Side-chain swaps in a nanobody against a Methylococcaceae phosphatase domain

A histidine, set in a loop beside a glycine, was the most distinctive residue of the site: its ring offers both a flat face for packing and nitrogens for hydrogen bonding. It belonged to the target, a tyrosine specific protein phosphatases domain-containing protein from Methylococcaceae.

Target sequence: MTYQQKDKLFISSLPSLIELERLNKIRGVNSLVNVAGVDIKEIYTESQLLGFTILQYDFADVFTHGNSITDFSKEEKIYVNLYETVSEIEHRIAFANAVKGLKQLLENGQPTLIFCHRGLSRSPLVAASALNFIHDESLTQTIERIHSIQPSAQFTDVGISALLWCRNQLG

Starting nanobody sequence: QVQLQESGGGLVQPGGSLRLSCAASGFLSDYLFLRWYRQAPGEEREFVAFIVPKIDYTNYADSVKGRFTISRDNGKNTLYLQMNSLKPEDTAVYFCVATDTKNSDSWGQGTQVTVSS

A model of the two together, with the target as the first chain:
Amino acid sequence: MTYQQKDKLFISSLPSLIELERLNKIRGVNSLVNVAGVDIKEIYTESQLLGFTILQYDFADVFTHGNSITDFSKEEKIYVNLYETVSEIEHRIAFANAVKGLKQLLENGQPTLIFCHRGLSRSPLVAASALNFIHDESLTQTIERIHSIQPSAQFTDVGISALLWCRNQLG
Amino acid sequence: QVQLQESGGGLVQPGGSLRLSCAASGFLSDYLFLRWYRQAPGEEREFVAFIVPKIDYTNYADSVKGRFTISRDNGKNTLYLQMNSLKPEDTAVYFCVATDTKNSDSWGQGTQVTVSS
């Protein structure tokens, strides 16, 4: 039986040193997934990063365009083509790799922080995509799960399209 | 590098209509997103509508759905916002925005829309 612990995933903006140390020492975070598009070594020293497993992925933040989606039960076919239309292949590959990387950390029981600049679009979307795979649940259930972790997470037309695209590609 | 110029704003009574235009110095079809935003005094800029020109996918803020229509004319290289059934809360400066393939935004200067009885 594979056991998944409920507080193994954390989502934020770029963490301060105090926040990172607190997450490590109090919450046991030992894995970082950086999807902010800035090399983590430009933010932190090597000594500050000691003891962390670090994954980094760089893809354009096209997920902030349009209004936030409140009804996920309609128009899923339209959403599938939207992300492919507005993104380059190398960015789609990087996004899919971020989802796979996070999924593997979580399935291995690694307490993980995923972050981007604001913690509102890229990092919640990668987390949602990974958790949707892990739990094999509805979009509504996944979004509720993410909002329990990061209440301010914003899921737009393009973001939902990317999640659905990723499900189709990695399947 | 693209220059965007809005026009068509003005004073209108509640229930009236306006059509905003946004003329571009570059080809609108080359952009990932074309959008309208608005900003009322003392407030942050608010999303209104967008179009993805390659596939004509559109969406709108809930506050304007059914009343506003975003469109474009490739021949005239112009983005439009048709605003019907205008309300006092639609009063704002309206901006057009173009997002290029590098995910970089170019903003127009804005045009004032005032809805007042």

Residues are numbered sequentially along each chain, without an antibody numbering scheme. All structures and binding changes came from a model's prediction for each variant, and none was measured.

On the target, His65, Gly66 and Asn67 formed a loop near Asp61, Val62 and Glu88. Helices supplied a largely nonpolar surface of Ile78, Tyr79, Leu82, Thr85, Val86 and Val158, along with the acidic Asp157. Every swap was made in the binder, and each design was compared with its parent, the best design up to that point.

The first design changed Val52 to Ala in CDR2 and Thr99 to His in CDR3. The valine had packed on the target's Leu82 and Val86, while the threonine grazed His65. Introducing the pair lowered predicted binding sharply. No reliable pose emerged, and either lost nonpolar contact or crowding near His65 could have been responsible.

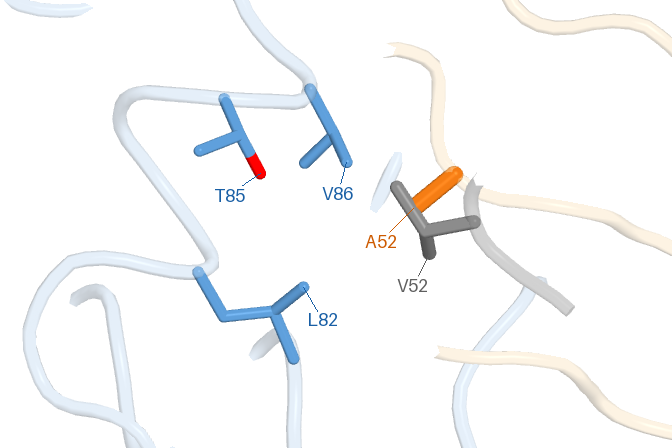
Val52 to Ala near Leu82, Thr85 and Val86, with the old side chain gray, the new one orange and the target's residues blue. Dashes in these pictures mark polar contacts in a single prediction; the description keeps to bonds found in a majority of the models.

The next design combined Phe50 to Tyr in CDR2 with Thr99 to Val. Phe50 had rested against the target's His65, Gly66 and Asp157. With these swaps, predicted binding improved, and the design became the parent. Tyr50 hydrogen-bonded to Asp157, and Val99 packed on His65. A hydroxyl suits a carboxylate and a methyl suits a ring face, so both may have contributed.

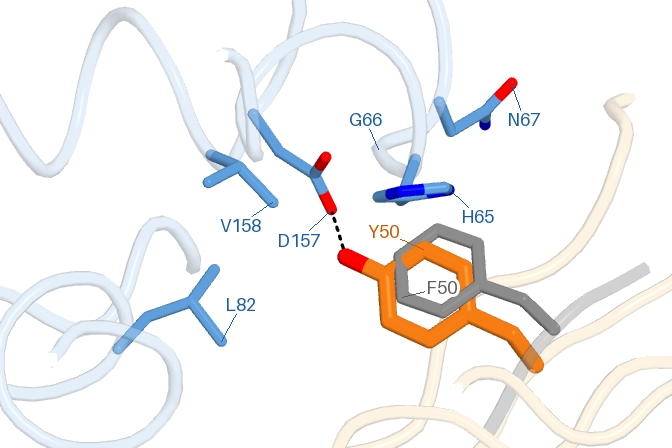
Phe50 to Tyr near the target's His65, Gly66 and Asp157.

Phe33 to Asn altered a CDR1 residue that had packed on the target's His65, Val86 and Val158. Following this swap, the binder was expected to bind far less tightly. The model could not place it with confidence, probably because a small amide could not cover the two valines as the ring had.

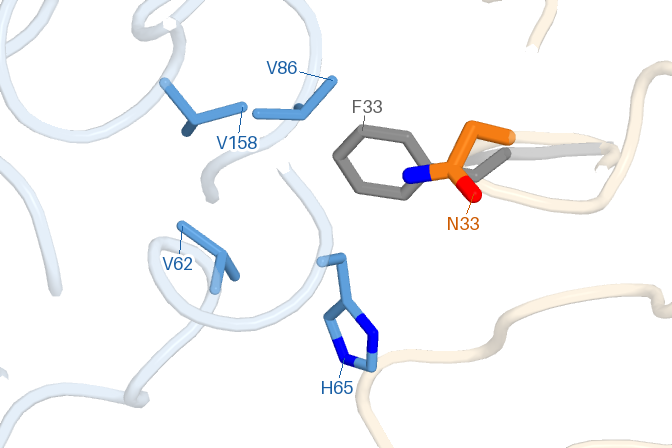
Phe33 to Asn, laid onto the parent's pose, near the target's His65, Val86 and Val158.

Leu32 to Val in CDR1 and Ile55 to Thr in CDR2 shortened residues that had touched the target's Val86 and Thr85, respectively. Once both were introduced, the modelled interaction weakened. Val32 still reached Val86, but Thr55 only brushed Thr85, suggesting that thinner packing at position 55 was part of the cost.

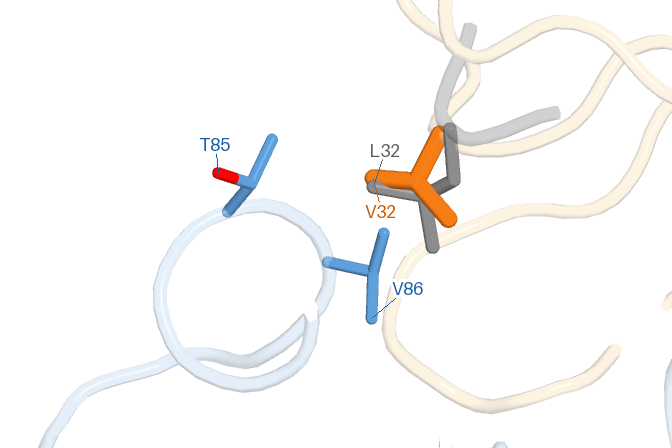
Leu32 to Val near the target's Thr85 and Val86.

Ser104 to Arg changed a CDR3 residue with no stable contact on the target. The net effect on predicted binding was about nil, and the parent was retained. The arginine found no lasting partner either, so its charge apparently had little to act on.

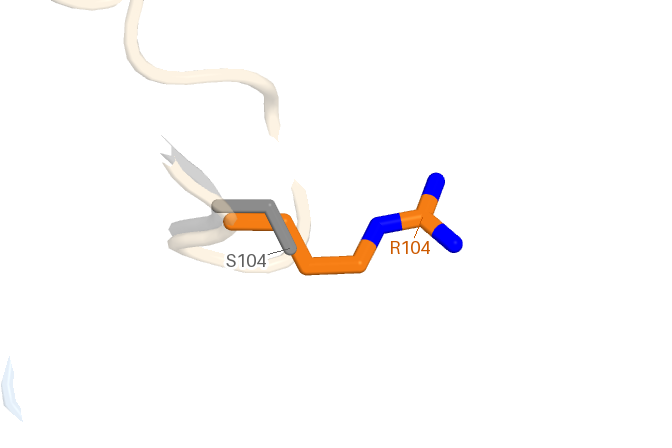
Ser104 to Arg, with no target residue close enough to draw.

Tyr50 to Gln was paired with Val52 to Tyr. The original tyrosine had packed on the target's Gly66 and bonded to Asp157, and the valine had touched Val86. Given these swaps, the variant was expected to fall far short of the parent. It had no dependable pose; moving the ring may have left a gap at one position and a clash at the other.

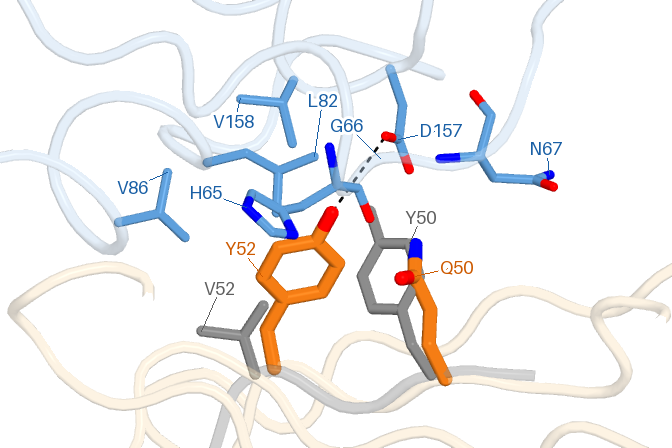
Val52 to Tyr and Tyr50 to Gln near the target's His65, Gly66, Val86 and Asp157.

Tyr50 to Leu and Tyr57 to Phe replaced two CDR2 tyrosines that had each hydrogen-bonded to the target's Asp157, with Tyr57 also lying against Tyr79 and Leu82. Introducing them greatly lowered predicted binding. The pose was uncertain, plausibly because the aspartate had lost both hydroxyl partners at once.

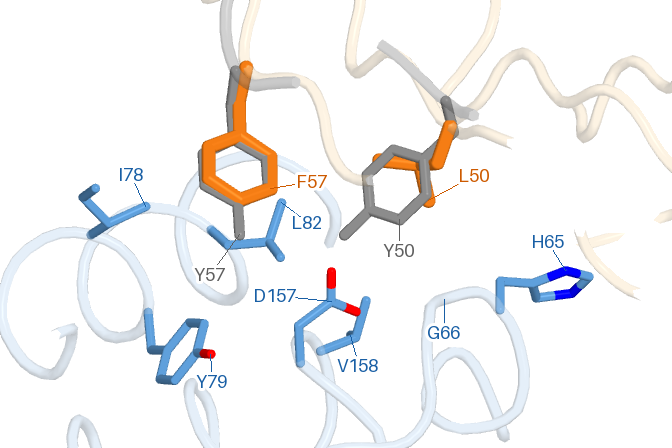
Tyr57 to Phe and Tyr50 to Leu near the target's Tyr79, Leu82 and Asp157.

Leu32 to Thr and Arg35 to Pro both fell in CDR1. The leucine had touched the target's Val86, and the arginine had packed on His65 and bonded to its backbone. With this pair, computed binding improved, giving a new parent. Thr32 kept the Val86 contact, while Pro35 scarcely reached His65. The binder's framework residue Tyr37 now packed on and hydrogen-bonded to that histidine, perhaps using room vacated by the arginine, although neither swap could be credited alone.

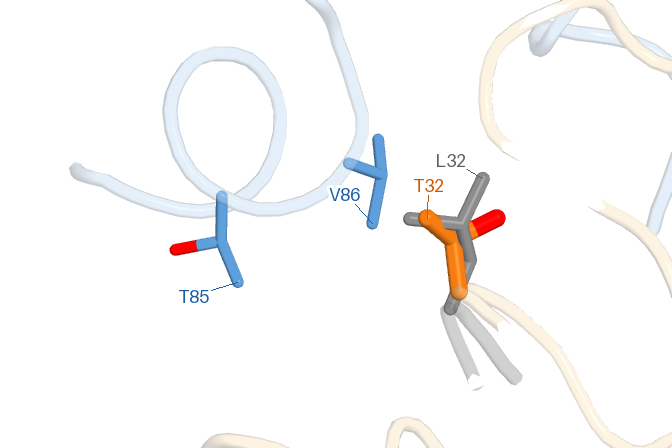
Leu32 to Thr near the target's Thr85 and Val86.

Phe33 to Trp was made together with Asn103 to Gly in CDR3. The phenylalanine had covered the target's Val86 and Val158, and the asparagine had touched Val62 and bonded to the backbone of Asp61. Following these swaps, the binder was predicted to bind less tightly. Trp33 additionally reached His65 and Gly66, but Gly103 made only glancing contacts, and the binder's Tyr57 lost its bond to Asp157. The wider packing apparently did not repay the missing hydrogen bonds.

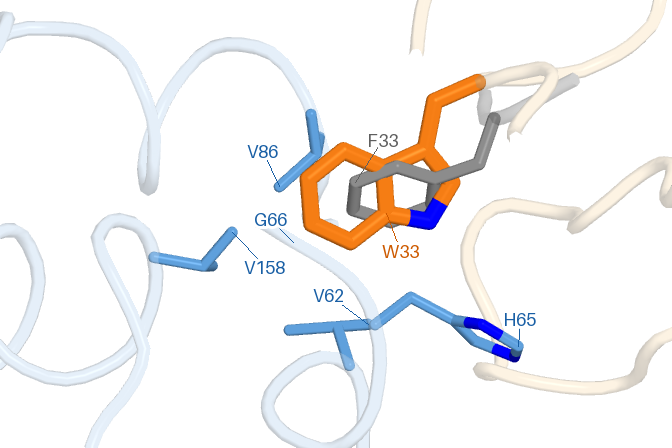
Phe33 to Trp near the target's His65, Gly66, Val86 and Val158.

Val52 to Asn and Asn103 to Ser changed the residues lying against the target's Val86 and its Asp61 and Val62, respectively. Once they were introduced, the predicted interaction weakened severely. No convincing pose remained. An amide is a poor partner for valine, and serine may have been too short to reach the Asp61 backbone.

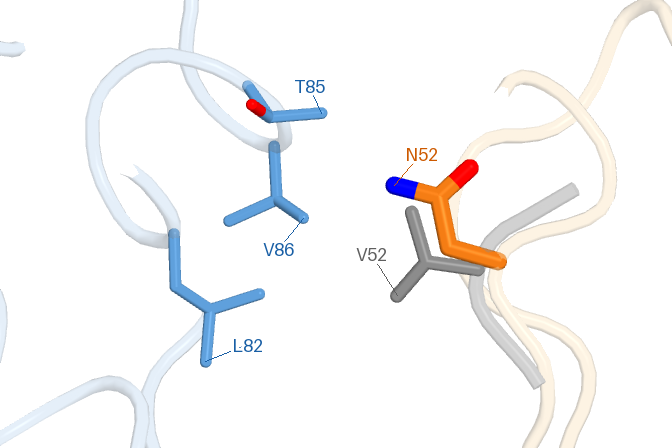
Val52 to Asn, laid onto the parent's pose, near the target's Leu82, Thr85 and Val86.

Pro35 to Ala accompanied Tyr50 to Ile. The proline had grazed the target's His65, while the tyrosine had packed on His65 and Gly66 and bonded to Asp157. Predicted binding moved steeply downward. Ala35 made no stable contact and Ile50 retained only His65, so losing the tyrosine's reach to Gly66 and Asp157 seemed the likelier cause.

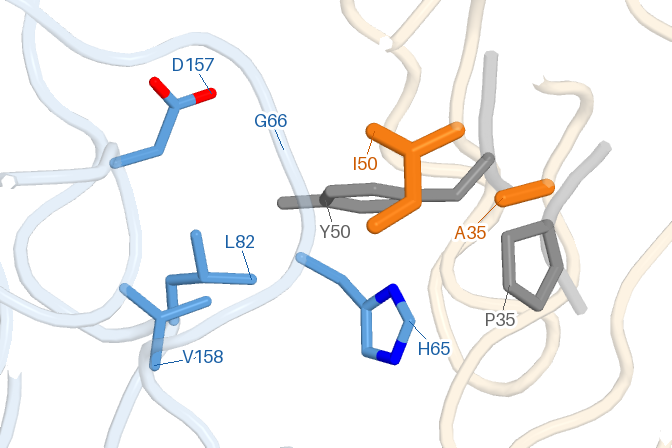
Tyr50 to Ile and Pro35 to Ala near the target's His65, Gly66 and Asp157.

Tyr50 to Ala was combined with Thr101 to Phe in CDR3. Tyr50 had bridged the target's histidine loop and Asp157, and Thr101 had hydrogen-bonded to Glu88. Given both swaps, the variant was expected to rank far below the parent. The model found no trustworthy pose, perhaps because both acidic residues had lost a hydroxyl partner.

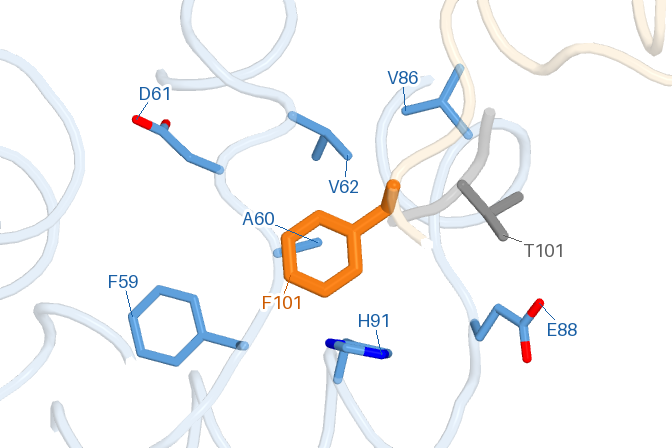
Thr101 to Phe, laid onto the parent's pose, near the target's Asp61, Val62 and Glu88.

Tyr50 to Trp and Thr101 to Gly replaced the same partners of the target's Asp157 and Glu88. Introducing them cut predicted binding heavily. Trp50 packed on Leu82, Asp157 and Val158 without the hydrogen bond or the loop contacts, Gly101 only skimmed the surface, and the binder's Phe33 lost Val158. A larger ring seemed no substitute for tyrosine, though the glycine may have shared the blame.

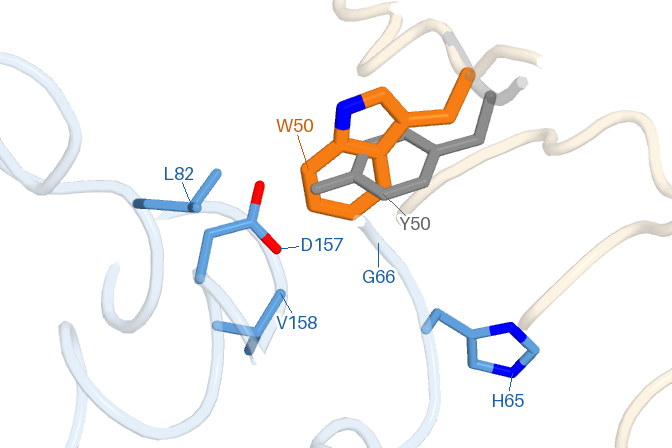
Tyr50 to Trp near the target's Leu82, Asp157 and Val158.

Thr32 to Asp was paired with Tyr57 to Glu. The threonine had touched the target's Val86, and the tyrosine had packed on Ile78 and Leu82 while bonding to Asp157. With these swaps, modelled binding weakened drastically. The pose was unresolved, consistent with the cost of placing negative charges beside nonpolar residues and an aspartate.

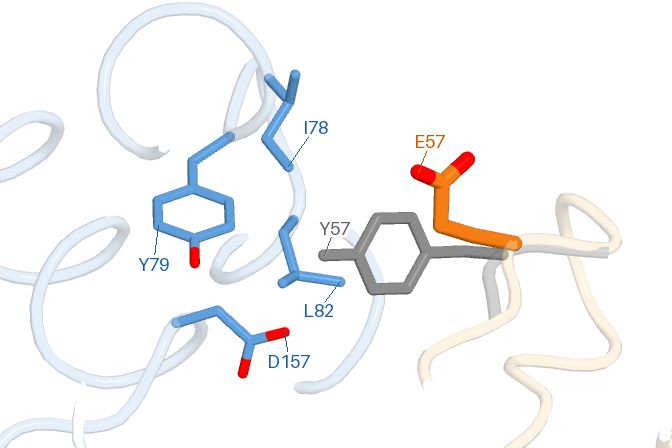
Tyr57 to Glu near the target's Ile78, Leu82 and Asp157.

Pro35 to Lys changed only the residue that had been brushing the target's His65. Following this swap, the binder was predicted to bind more tightly, and it became the parent. Lys35 packed on His65 and hydrogen-bonded to it, while the binder's Tyr37 gave up those contacts. The flexible chain and terminal amine may have fitted the histidine better, although the contacts alone did not explain why lysine should outdo the earlier arginine.

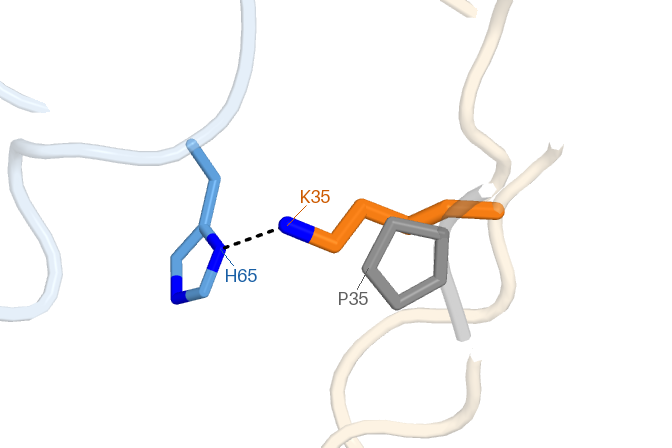
Pro35 to Lys beside the target's His65.

Tyr50 to Ala was tried with Ile55 to Val. The tyrosine had contacted the target's His65, Gly66 and Asp157, and the isoleucine Leu82 and Thr85. Once both were introduced, the computed interaction weakened markedly. Ala50 had no steady contact, Val55 kept only Thr85, and the binder's Asn59 lost its bond to Asp157. The pose shifted, suggesting that the larger side chains had helped hold CDR2 in place.

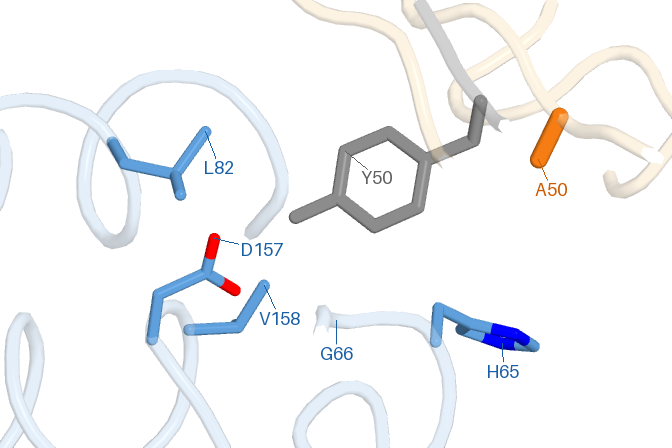
Tyr50 to Ala near the target's His65, Gly66 and Asp157.

The best design overall was the one produced by Pro35 to Lys. It carried Thr32, Lys35, Tyr50 and Val99, had a confidently modelled interface, and was predicted to bind far better than the starting nanobody.

Final sequence: QVQLQESGGGLVQPGGSLRLSCAASGFLSDYTFLKWYRQAPGEEREFVAYIVPKIDYTNYADSVKGRFTISRDNGKNTLYLQMNSLKPEDTAVYFCVAVDTKNSDSWGQGTQVTVSS

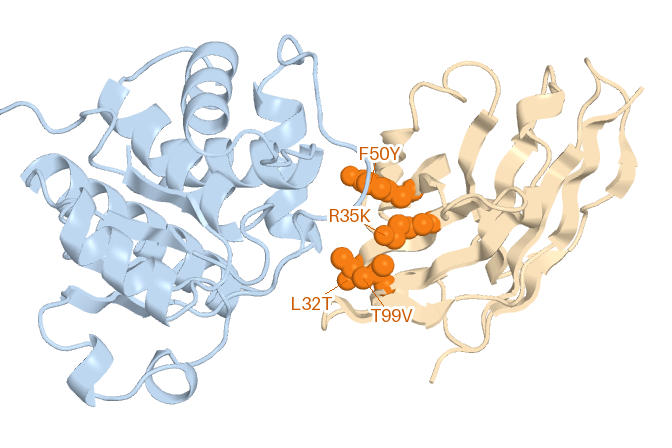
The final complex, with the target pale blue, the binder pale orange and the side chains that differ from the start as orange spheres.

The predictions favored a binder that engaged both His65 and Asp157 of the target. Around His65, they favored packing from Phe33, Tyr50 and Val99, with hydrogen bonds from Lys35 and from Asn103, which also held the Asp61 backbone. At Asp157, they favored the neutral donors Tyr50, Tyr57 and Asn59. The nonpolar helical surface was best covered by the rings of Phe33 and Tyr57 and the branched chains of Val52 and Ile55, while position 32 accepted threonine and position 104 appeared indifferent to arginine.

The predictions disfavored a small polar residue at position 33, the clearest loss from a single swap. Less certainly, since the swaps came in pairs, they argued against replacing Val52, shortening Ile55 or Asn103, and placing acids at positions 32 and 57. Most consistently, every design that gave up Tyr50 was predicted to bind far worse.